# Tuning a nanobody against a gamma-glutamylcyclotransferase family protein

The surface this nanobody covers is a patch of helices and loops where acidic, basic and greasy side chains sit close together. It belongs to a gamma-glutamylcyclotransferase family protein from Spirochaetia, and the sequence shown may be one domain of that protein.

Target: MHTVFVYGTLKRGFRLHDHMEGARFLAEGVLHGHRMHKITWYPAICADPEYRVYGELFEVDDAILEVLDEVEDRGILYERHLKTVDVLSLNHSGSIEMSEGSGPISEQIQAFVYIYMHPLEDGLIASGRFEK

Starting nanobody: QVQLVESVGGLVQPGDSLRLSCAASGPSFNRYNFAWFRQVPGKEREFVSHIDFDGDTNYADSVEGRFTISRDSAKRTVYLQMNTLAPEDTAAYYCAATLSKGAFPSEPRRYSSWGQGTLVTVSS

Structure prediction before any mutation:
């Protein structure tokens, strides 16, 4: 089993989420030090200490991971890297708590992340949140 | 993996039309992008046309305006309508499939599944 952080069209309710069939949703998460851009109908990210990326964490088996590598054109369009992702904790109500300065300590998890292999110049998504 | 089987090709005269079909079996037809490639012996496979999972199409310059790719989810089949055939269209035609969302539909290495190929001969 592997943990994957998805930030784009593989997220729940997005265009390519059917490829995640059989994966277990774990939590929402934040990947620091990365900047998001819109390519066409899908986003991509690259390293940048000034930004952060919001997404979803899933547990996937080897079969799903192989499908994702094909979908993301691994080795040509994206590379798969292991990154530390901050987990957005749920409180007693099951809500994600986003308290500034005094919120609960987020746990961290190692997750695979697909990082774009080419320069990203246009289509900045400064919020780091890919929306429909 | 999706399995792909092309229809029988044929021998035709210049100016004729021919429709190829590619039956796709296995899970998830609607998730795949499909393409047609063709190959003359001793040459690399040449891109002909591509159709993504949304139905958007691309064509090689040499066939644009003459060939039409389409897909039918109910029949789980991809078609190539070839009009105004010329001797230079003589080749083995291959159906191919990929899950890749990438922008390079003309690259054969982007496709994980391939049909066996079917011969189309346009006599002179």
């Amino acid at each position: 089993m592997h943990t994957v952080f998805v930030y784009g069209t593989l997220k729940r309710g997005f265009r390519l989420h059917d490829h995640m069939e059989g994966a277990r949703f774990l939590a929402e998460g934040v990947l620091h030090g990365h900047r998001m851009h819109k390519i066409t109908w899908y986003p991509a990210i690259c390293a940048d200490p000034e930004y952060r990326v919001y997404g979803e964490l899933f547990e996937v088996d080897d079969a799903i991971l192989e499908v994702l590598d094909e979908v993301e054109d691994r080795g040509i369009l994206y590379e798969r890297h292991l990154k530390t992702v901050d987990v957005l904790s749920l409180n007693h109500s099951g809500s994600i708590e986003m308290s500034e300065g005094s919120g609960p300590i987020s746990e961290q998890i190692q997750a695979f992340v697909y990082i774009y292999m080419h320069p990203l110049e246009d289509g900045l998504i400064a919020s780091g949140r890919f929306e429909k | 993996q999706v399995q792909l089987v092309e229809s029988v090709g044929g021998l035709v005269q210049p100016g004729d039309s021919l429709r190829l079909s590619c039956a796709a079996s296995g899970p998830s037809f609607n998730r795949y992008n499909f393409a047609w490639f063709r190959q003359v012996p001793g040459k690399e496979r040449e891109f002909v046309s591509h159709i993504d999972f949304d139905g958007d199409t691309n064509y090689a310059d040499s066939v644009e305006g003459r060939f039409t790719i389409s897909r039918d989810s109910a029949k789980r089949t991809v078609y190539l309508q070839m009009n105004t055939l010329a001797p230079e269209d003589t080749a083995a035609y291959y159906c191919a499939a990929t899950l890749s969302k990438g922008a390079f539909p003309s690259e054969p290495r982007r496709y994980s599944s391939w049909g066996q190929g079917t011969l189309v001969t346009v006599s002179s």

All structures and binding effects here come from modelling and scoring interfaces, not from measurement. Residues are numbered sequentially along each chain, without an antibody numbering scheme. Each step mutates the parent sequence, meaning the best design so far, and is compared with it.

## 1. Leu99 to Pro and Arg110 to Ile

Problem: What happens when the binder's CDR3 takes both Leu99 to Pro and Arg110 to Ile?

Solution: The pair underperforms in silico. In the parent, Leu99 rests against the target's Val67 and Glu70 and hydrogen-bonds to Glu70 through its backbone. Arg110 lies against the target's Ile76 and forms a salt bridge with Asp73. Proline has no backbone NH and isoleucine no charge, so either could be responsible, but the variant cannot be placed reliably.

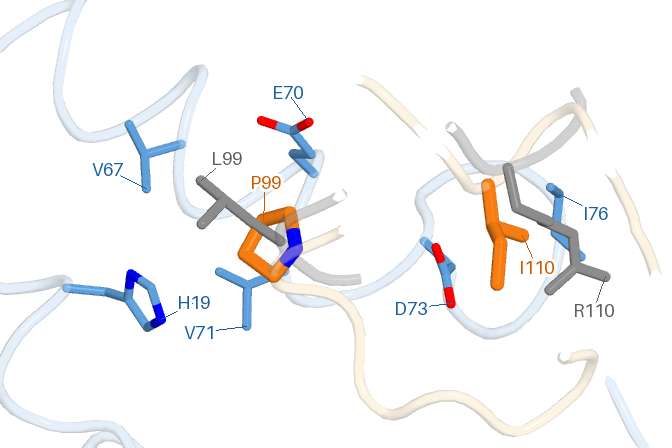
Leu99 to Pro and Arg110 to Ile near target Val67, Glu70, Asp73 and Ile76, with old side chains gray, new ones orange and target residues blue. Here and below, any dashes link polar atoms that lie close in one sampled model; the text counts only contacts that most of the models share.

## 2. Leu99 to Ile

Problem: How does Leu99 to Ile fare alone?

Solution: It ranks worse, and its binding position is uncertain. Isoleucine is as greasy as leucine but branches closer to the backbone, so the fit against the target's Val67 and Glu70 probably depends on shape.

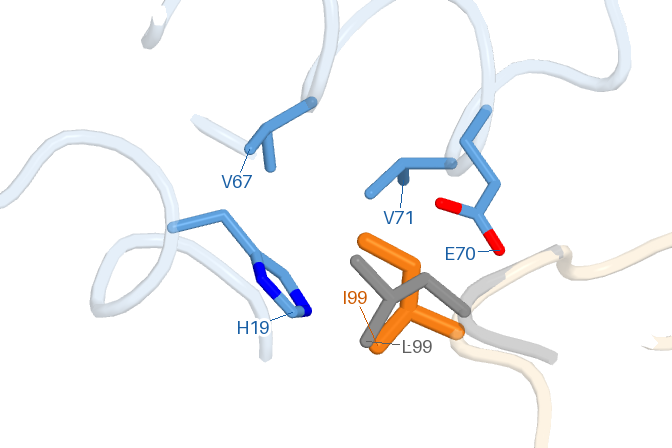
Leu99 to Ile beside target His19, Val67, Glu70 and Val71.

## 3. Arg31 to Asn

Problem: What does Arg31 to Asn do in the binder's CDR1?

Solution: The ranking is about level, so the parent stays. Arginine touches the target's Asp18 and His19, hydrogen-bonds to the Asp18 backbone and pairs with Glu21. Asparagine keeps only the His19 contact, while binder Ser100 settles against target Asp73. Arginine's polar bonds seem to add little overall.

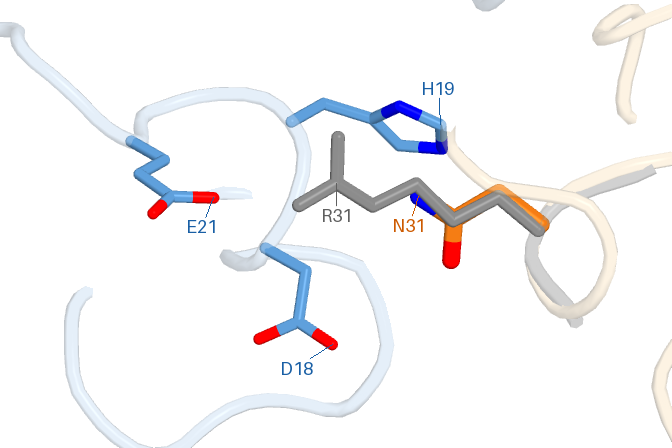
Arg31 to Asn near target Asp18, His19 and Glu21.

## 4. Lys101 to Trp

Problem: How does CDR3 respond to Lys101 to Trp?

Solution: The calculation disfavors it and finds no dependable placement. Lysine reaches among the target's Leu16, Trp41, Tyr42, Val71 and Tyr78, forms a salt bridge with Glu72 and makes a backbone hydrogen bond with Val71. A broad, neutral ring cannot make that salt bridge and may not fit.

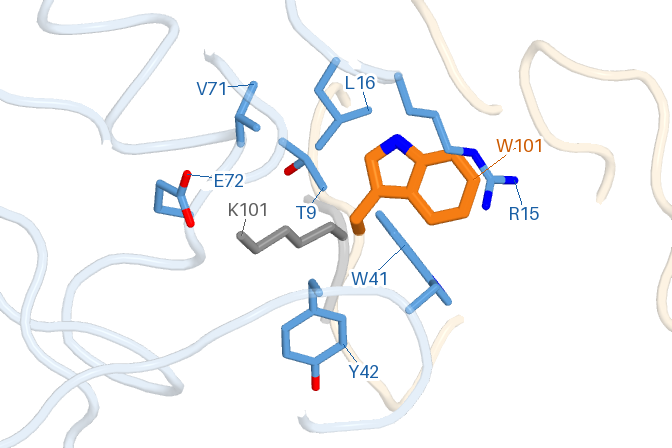
Lys101 to Trp among target Leu16, Trp41, Tyr42, Val71 and Glu72.

## 5. Phe53 to Asp

Problem: What follows from Phe53 to Asp in CDR2?

Solution: The variant is predicted to bind better and becomes the parent sequence. Phenylalanine lies against the target's Arg15, Leu16 and Trp41. Aspartate trades that packing for a salt bridge with Arg15, and binder Asp52 gains one too. Binder Asp54 loses its own bridge in this model, and Arg31 loses its packing against target Asp18. Charge pairing around Arg15 appears to outweigh the ring.

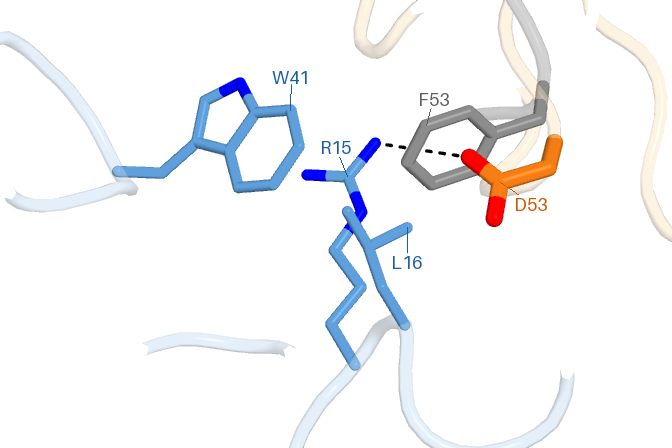
Phe53 to Asp near target Arg15, Leu16 and Trp41.

## 6. Leu99 to Val and Ser112 to Phe

Problem: How do Leu99 to Val and Ser112 to Phe behave together in CDR3?

Solution: They rank far worse, with no trustworthy binding position. Both parent residues hydrogen-bond to the target's Glu70, and Leu99 also meets His19 and Val67. Valine is shorter and branches early, while phenylalanine replaces serine's hydroxyl with bulk. Their effects cannot be separated.

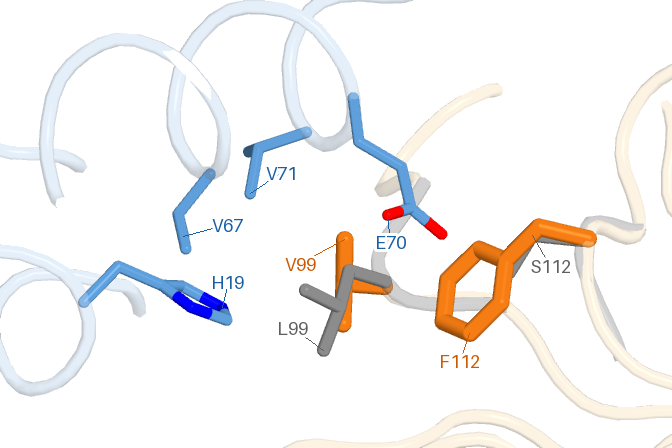
Leu99 to Val and Ser112 to Phe, laid onto the earlier design's pose, near target His19, Val67, Glu70 and Val71.

## 7. Glu107 to Leu

Problem: Does Glu107 to Leu in CDR3 matter?

Solution: The score is essentially unchanged, and the parent stays. Neither side chain holds a lasting contact with the target, which likely explains the tie. Contacts appear elsewhere, including hydrogen bonds from binder Thr98 to target Glu70 and from the binder's Gly102 backbone to target Asp73, without a clear benefit.

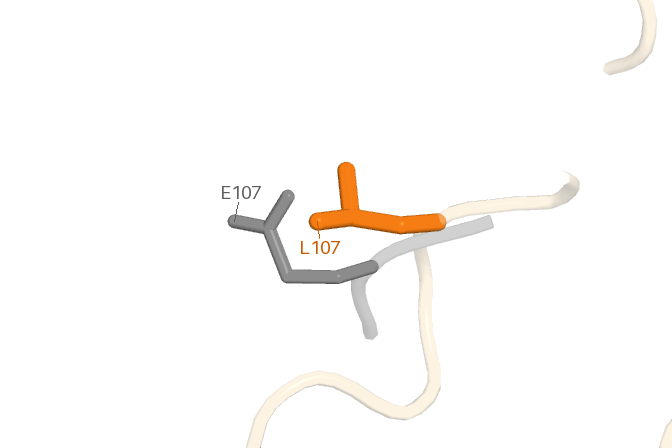
Glu107 to Leu, with no target residue close enough to draw.

## 8. Ser100 to Gly

Problem: What is the effect of Ser100 to Gly in CDR3?

Solution: The two designs perform similarly in silico, so serine remains. Its hydrogen bond to the target's Asp73 gives way to glancing contacts with Leu16, His19 and Val71. Binder Lys101 also loses its backbone bond to Val71. Gains at binder Thr98 and Arg31, with target Glu70 and Asp18 respectively, may compensate.

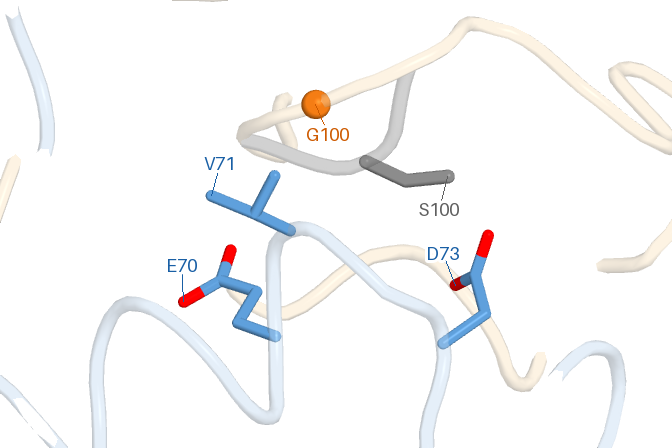
Ser100 to Gly beside target Glu70, Val71 and Asp73.

## 9. Lys101 to Ile and Ala103 to Pro

Problem: What comes of combining Lys101 to Ile with Ala103 to Pro in CDR3?

Solution: The combination is far inferior by the score, and its pose is unresolved. Isoleucine lacks lysine's reach and cannot pair with the target's Glu72. Ala103 only grazes target Tyr42, but proline could distort the loop. Either mutation, or both, may be the cause.

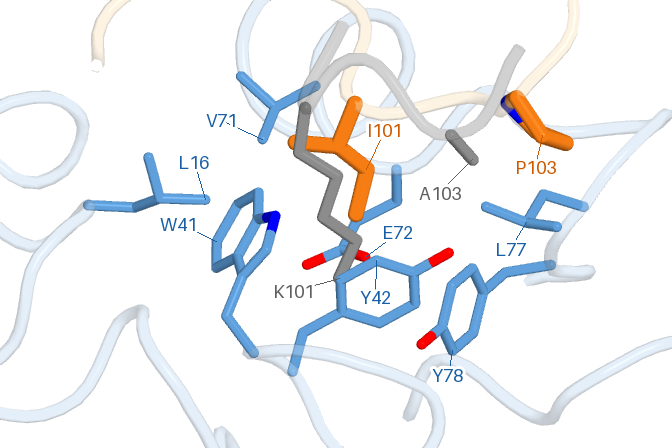
Lys101 to Ile and Ala103 to Pro near target Trp41, Tyr42, Glu72 and Leu77.

## 10. Phe104 to Tyr

Problem: What does Phe104 to Tyr change in CDR3?

Solution: The calculation shows no clear preference, and the parent stays. Phenylalanine just brushes the target's Leu77, and tyrosine makes no persistent contact, so the added hydroxyl seems to find no partner in this design.

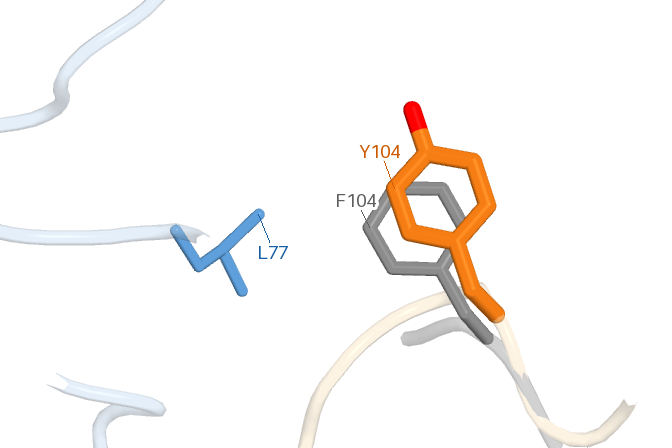
Phe104 to Tyr near target Leu77.

## 11. Arg110 to Trp

Problem: How does Arg110 to Trp compare in CDR3?

Solution: It is predicted to bind worse. In this parent, arginine leans on the target's Ile76. Tryptophan touches both Ile76 and Asp73, and binder Lys101 gains packing against target Glu72, so the contacts alone do not explain the drop. Losing a positive charge near Asp73 is a plausible cause.

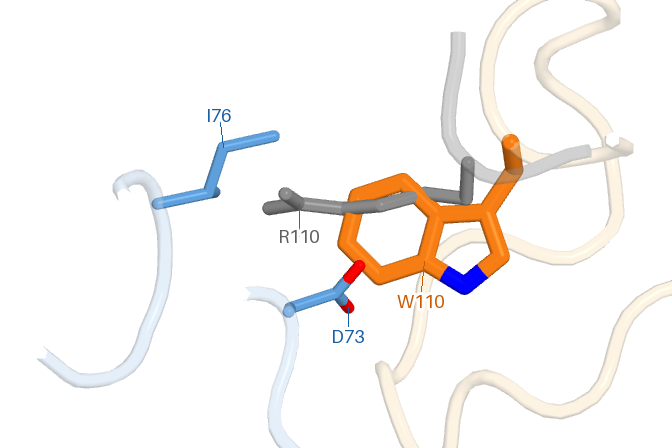
Arg110 to Trp beside target Asp73 and Ile76.

## 12. Phe104 to Leu

Problem: How does Phe104 to Leu affect the design?

Solution: It ranks about the same and is not kept. The faint contact with the target's Leu77 disappears, while binder Arg31 regains packing against target Asp18. Position 104 appears to contribute little in this parent.

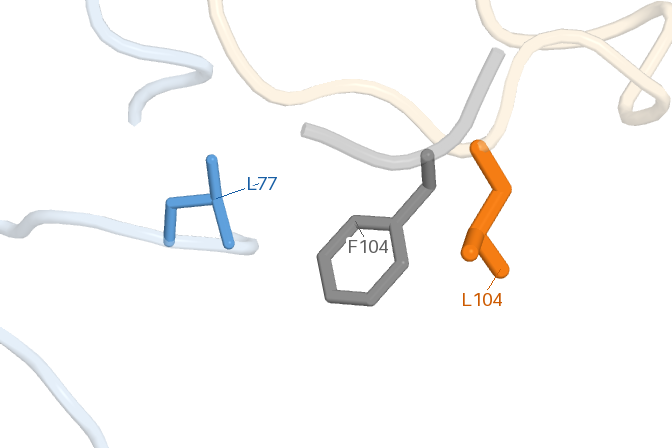
Phe104 to Leu near target Leu77.

## 13. Arg31 to Leu

Problem: What happens with Arg31 to Leu in CDR1?

Solution: Predicted binding hardly moves, and arginine stays. Leucine rests against the target's Asp18 and His19, giving up the bond to the Asp18 backbone and the Glu21 salt bridge. All three residues tried here touch His19, which may be enough.

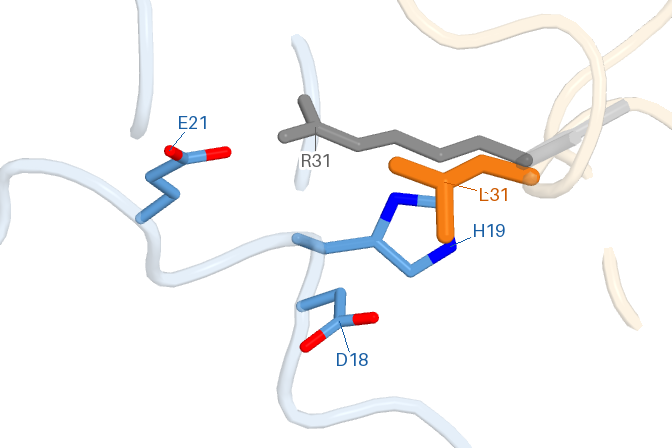
Arg31 to Leu near target Asp18, His19 and Glu21.

## 14. Lys101 to Arg

Problem: What does Lys101 to Arg do in CDR3?

Solution: It outperforms the parent sequence in silico and replaces it. Arginine keeps the salt bridge with the target's Glu72, the backbone bond with Val71 and the contacts with Trp41 and Tyr42, while exchanging Leu16 and Tyr78 for Leu77. Binder Ala103 now sits against target Leu77, and binder Phe104 against target Ile76. The longer side chain seems to preserve the charge pairing while seating the loop more snugly.

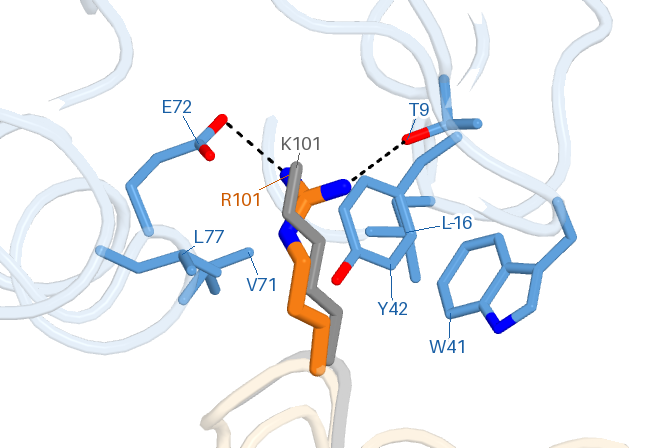
Lys101 to Arg among target Trp41, Tyr42, Val71, Glu72 and Leu77.

## 15. Asp54 to Trp and Phe104 to Tyr

Problem: How does Asp54 to Trp in CDR2 work alongside Phe104 to Tyr in CDR3?

Solution: The pair is favored by the calculation and is kept. In this parent, Asp54 both touches the target's Arg15 and forms a salt bridge with it. Tryptophan keeps only the packing, possibly with a cation–pi attraction. Tyr104 retains phenylalanine's contacts with target Ile76 and Leu77 and adds a hydrogen bond to His118. Tyrosine was neutral in step 10, but that parent lacked Arg101, so neither mutation can be credited alone.

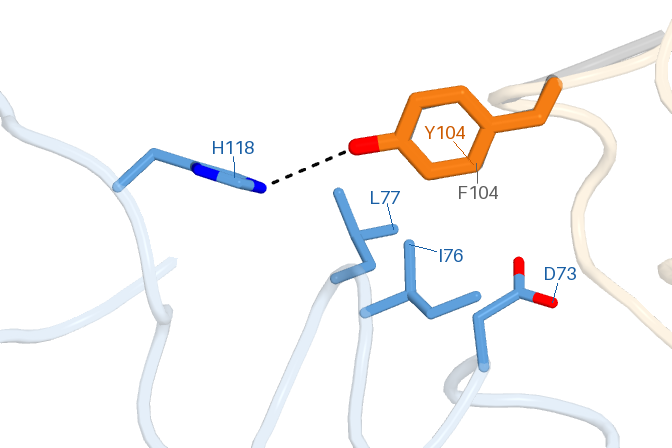
Phe104 to Tyr near target Asp73, Ile76, Leu77 and His118.

## What this target wants from a binder

The best design carries Phe53 to Asp, Asp54 to Trp, Lys101 to Arg and Phe104 to Tyr. It ranks far better than the start, and its modelled interface is moderately confident.

Final nanobody: QVQLVESVGGLVQPGDSLRLSCAASGPSFNRYNFAWFRQVPGKEREFVSHIDDWGDTNYADSVEGRFTISRDSAKRTVYLQMNTLAPEDTAAYYCAATLSRGAYPSEPRRYSSWGQGTLVTVSS

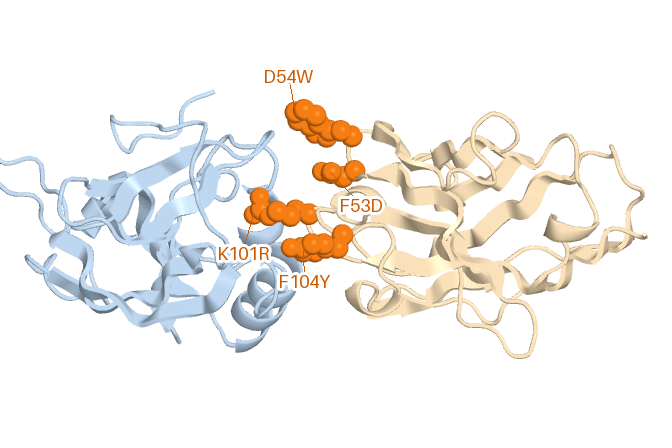
The final complex, with the target pale blue, the binder pale orange and side chains that differ from the start as orange spheres.

The predictions favor a long, positive side chain at binder position 101, preferably arginine, which in the final model pairs with the target's Glu72, hydrogen-bonds to Thr9 and lies against Trp41 and Tyr42. They also favor leucine at 99, against target His19, Val67 and Glu70, and arginine at 110, beside target Asp73 and Ile76. Binder Thr98 and Ser112 add hydrogen bonds to Glu70, though neither is tested alone.

Around the target's Arg15, the calculation prefers aspartate to phenylalanine at binder position 53, with Asp52 alongside. Trp54 and Tyr104 are supported as a pair. Binder positions 31, 100 and 107 tolerate the substitutions tried.

The predictions argue against proline or early-branching side chains at 99 and neutral, greasy ones at 101 or 110, with the clearest evidence coming from the single mutations Leu99 to Ile, Lys101 to Trp and Arg110 to Trp.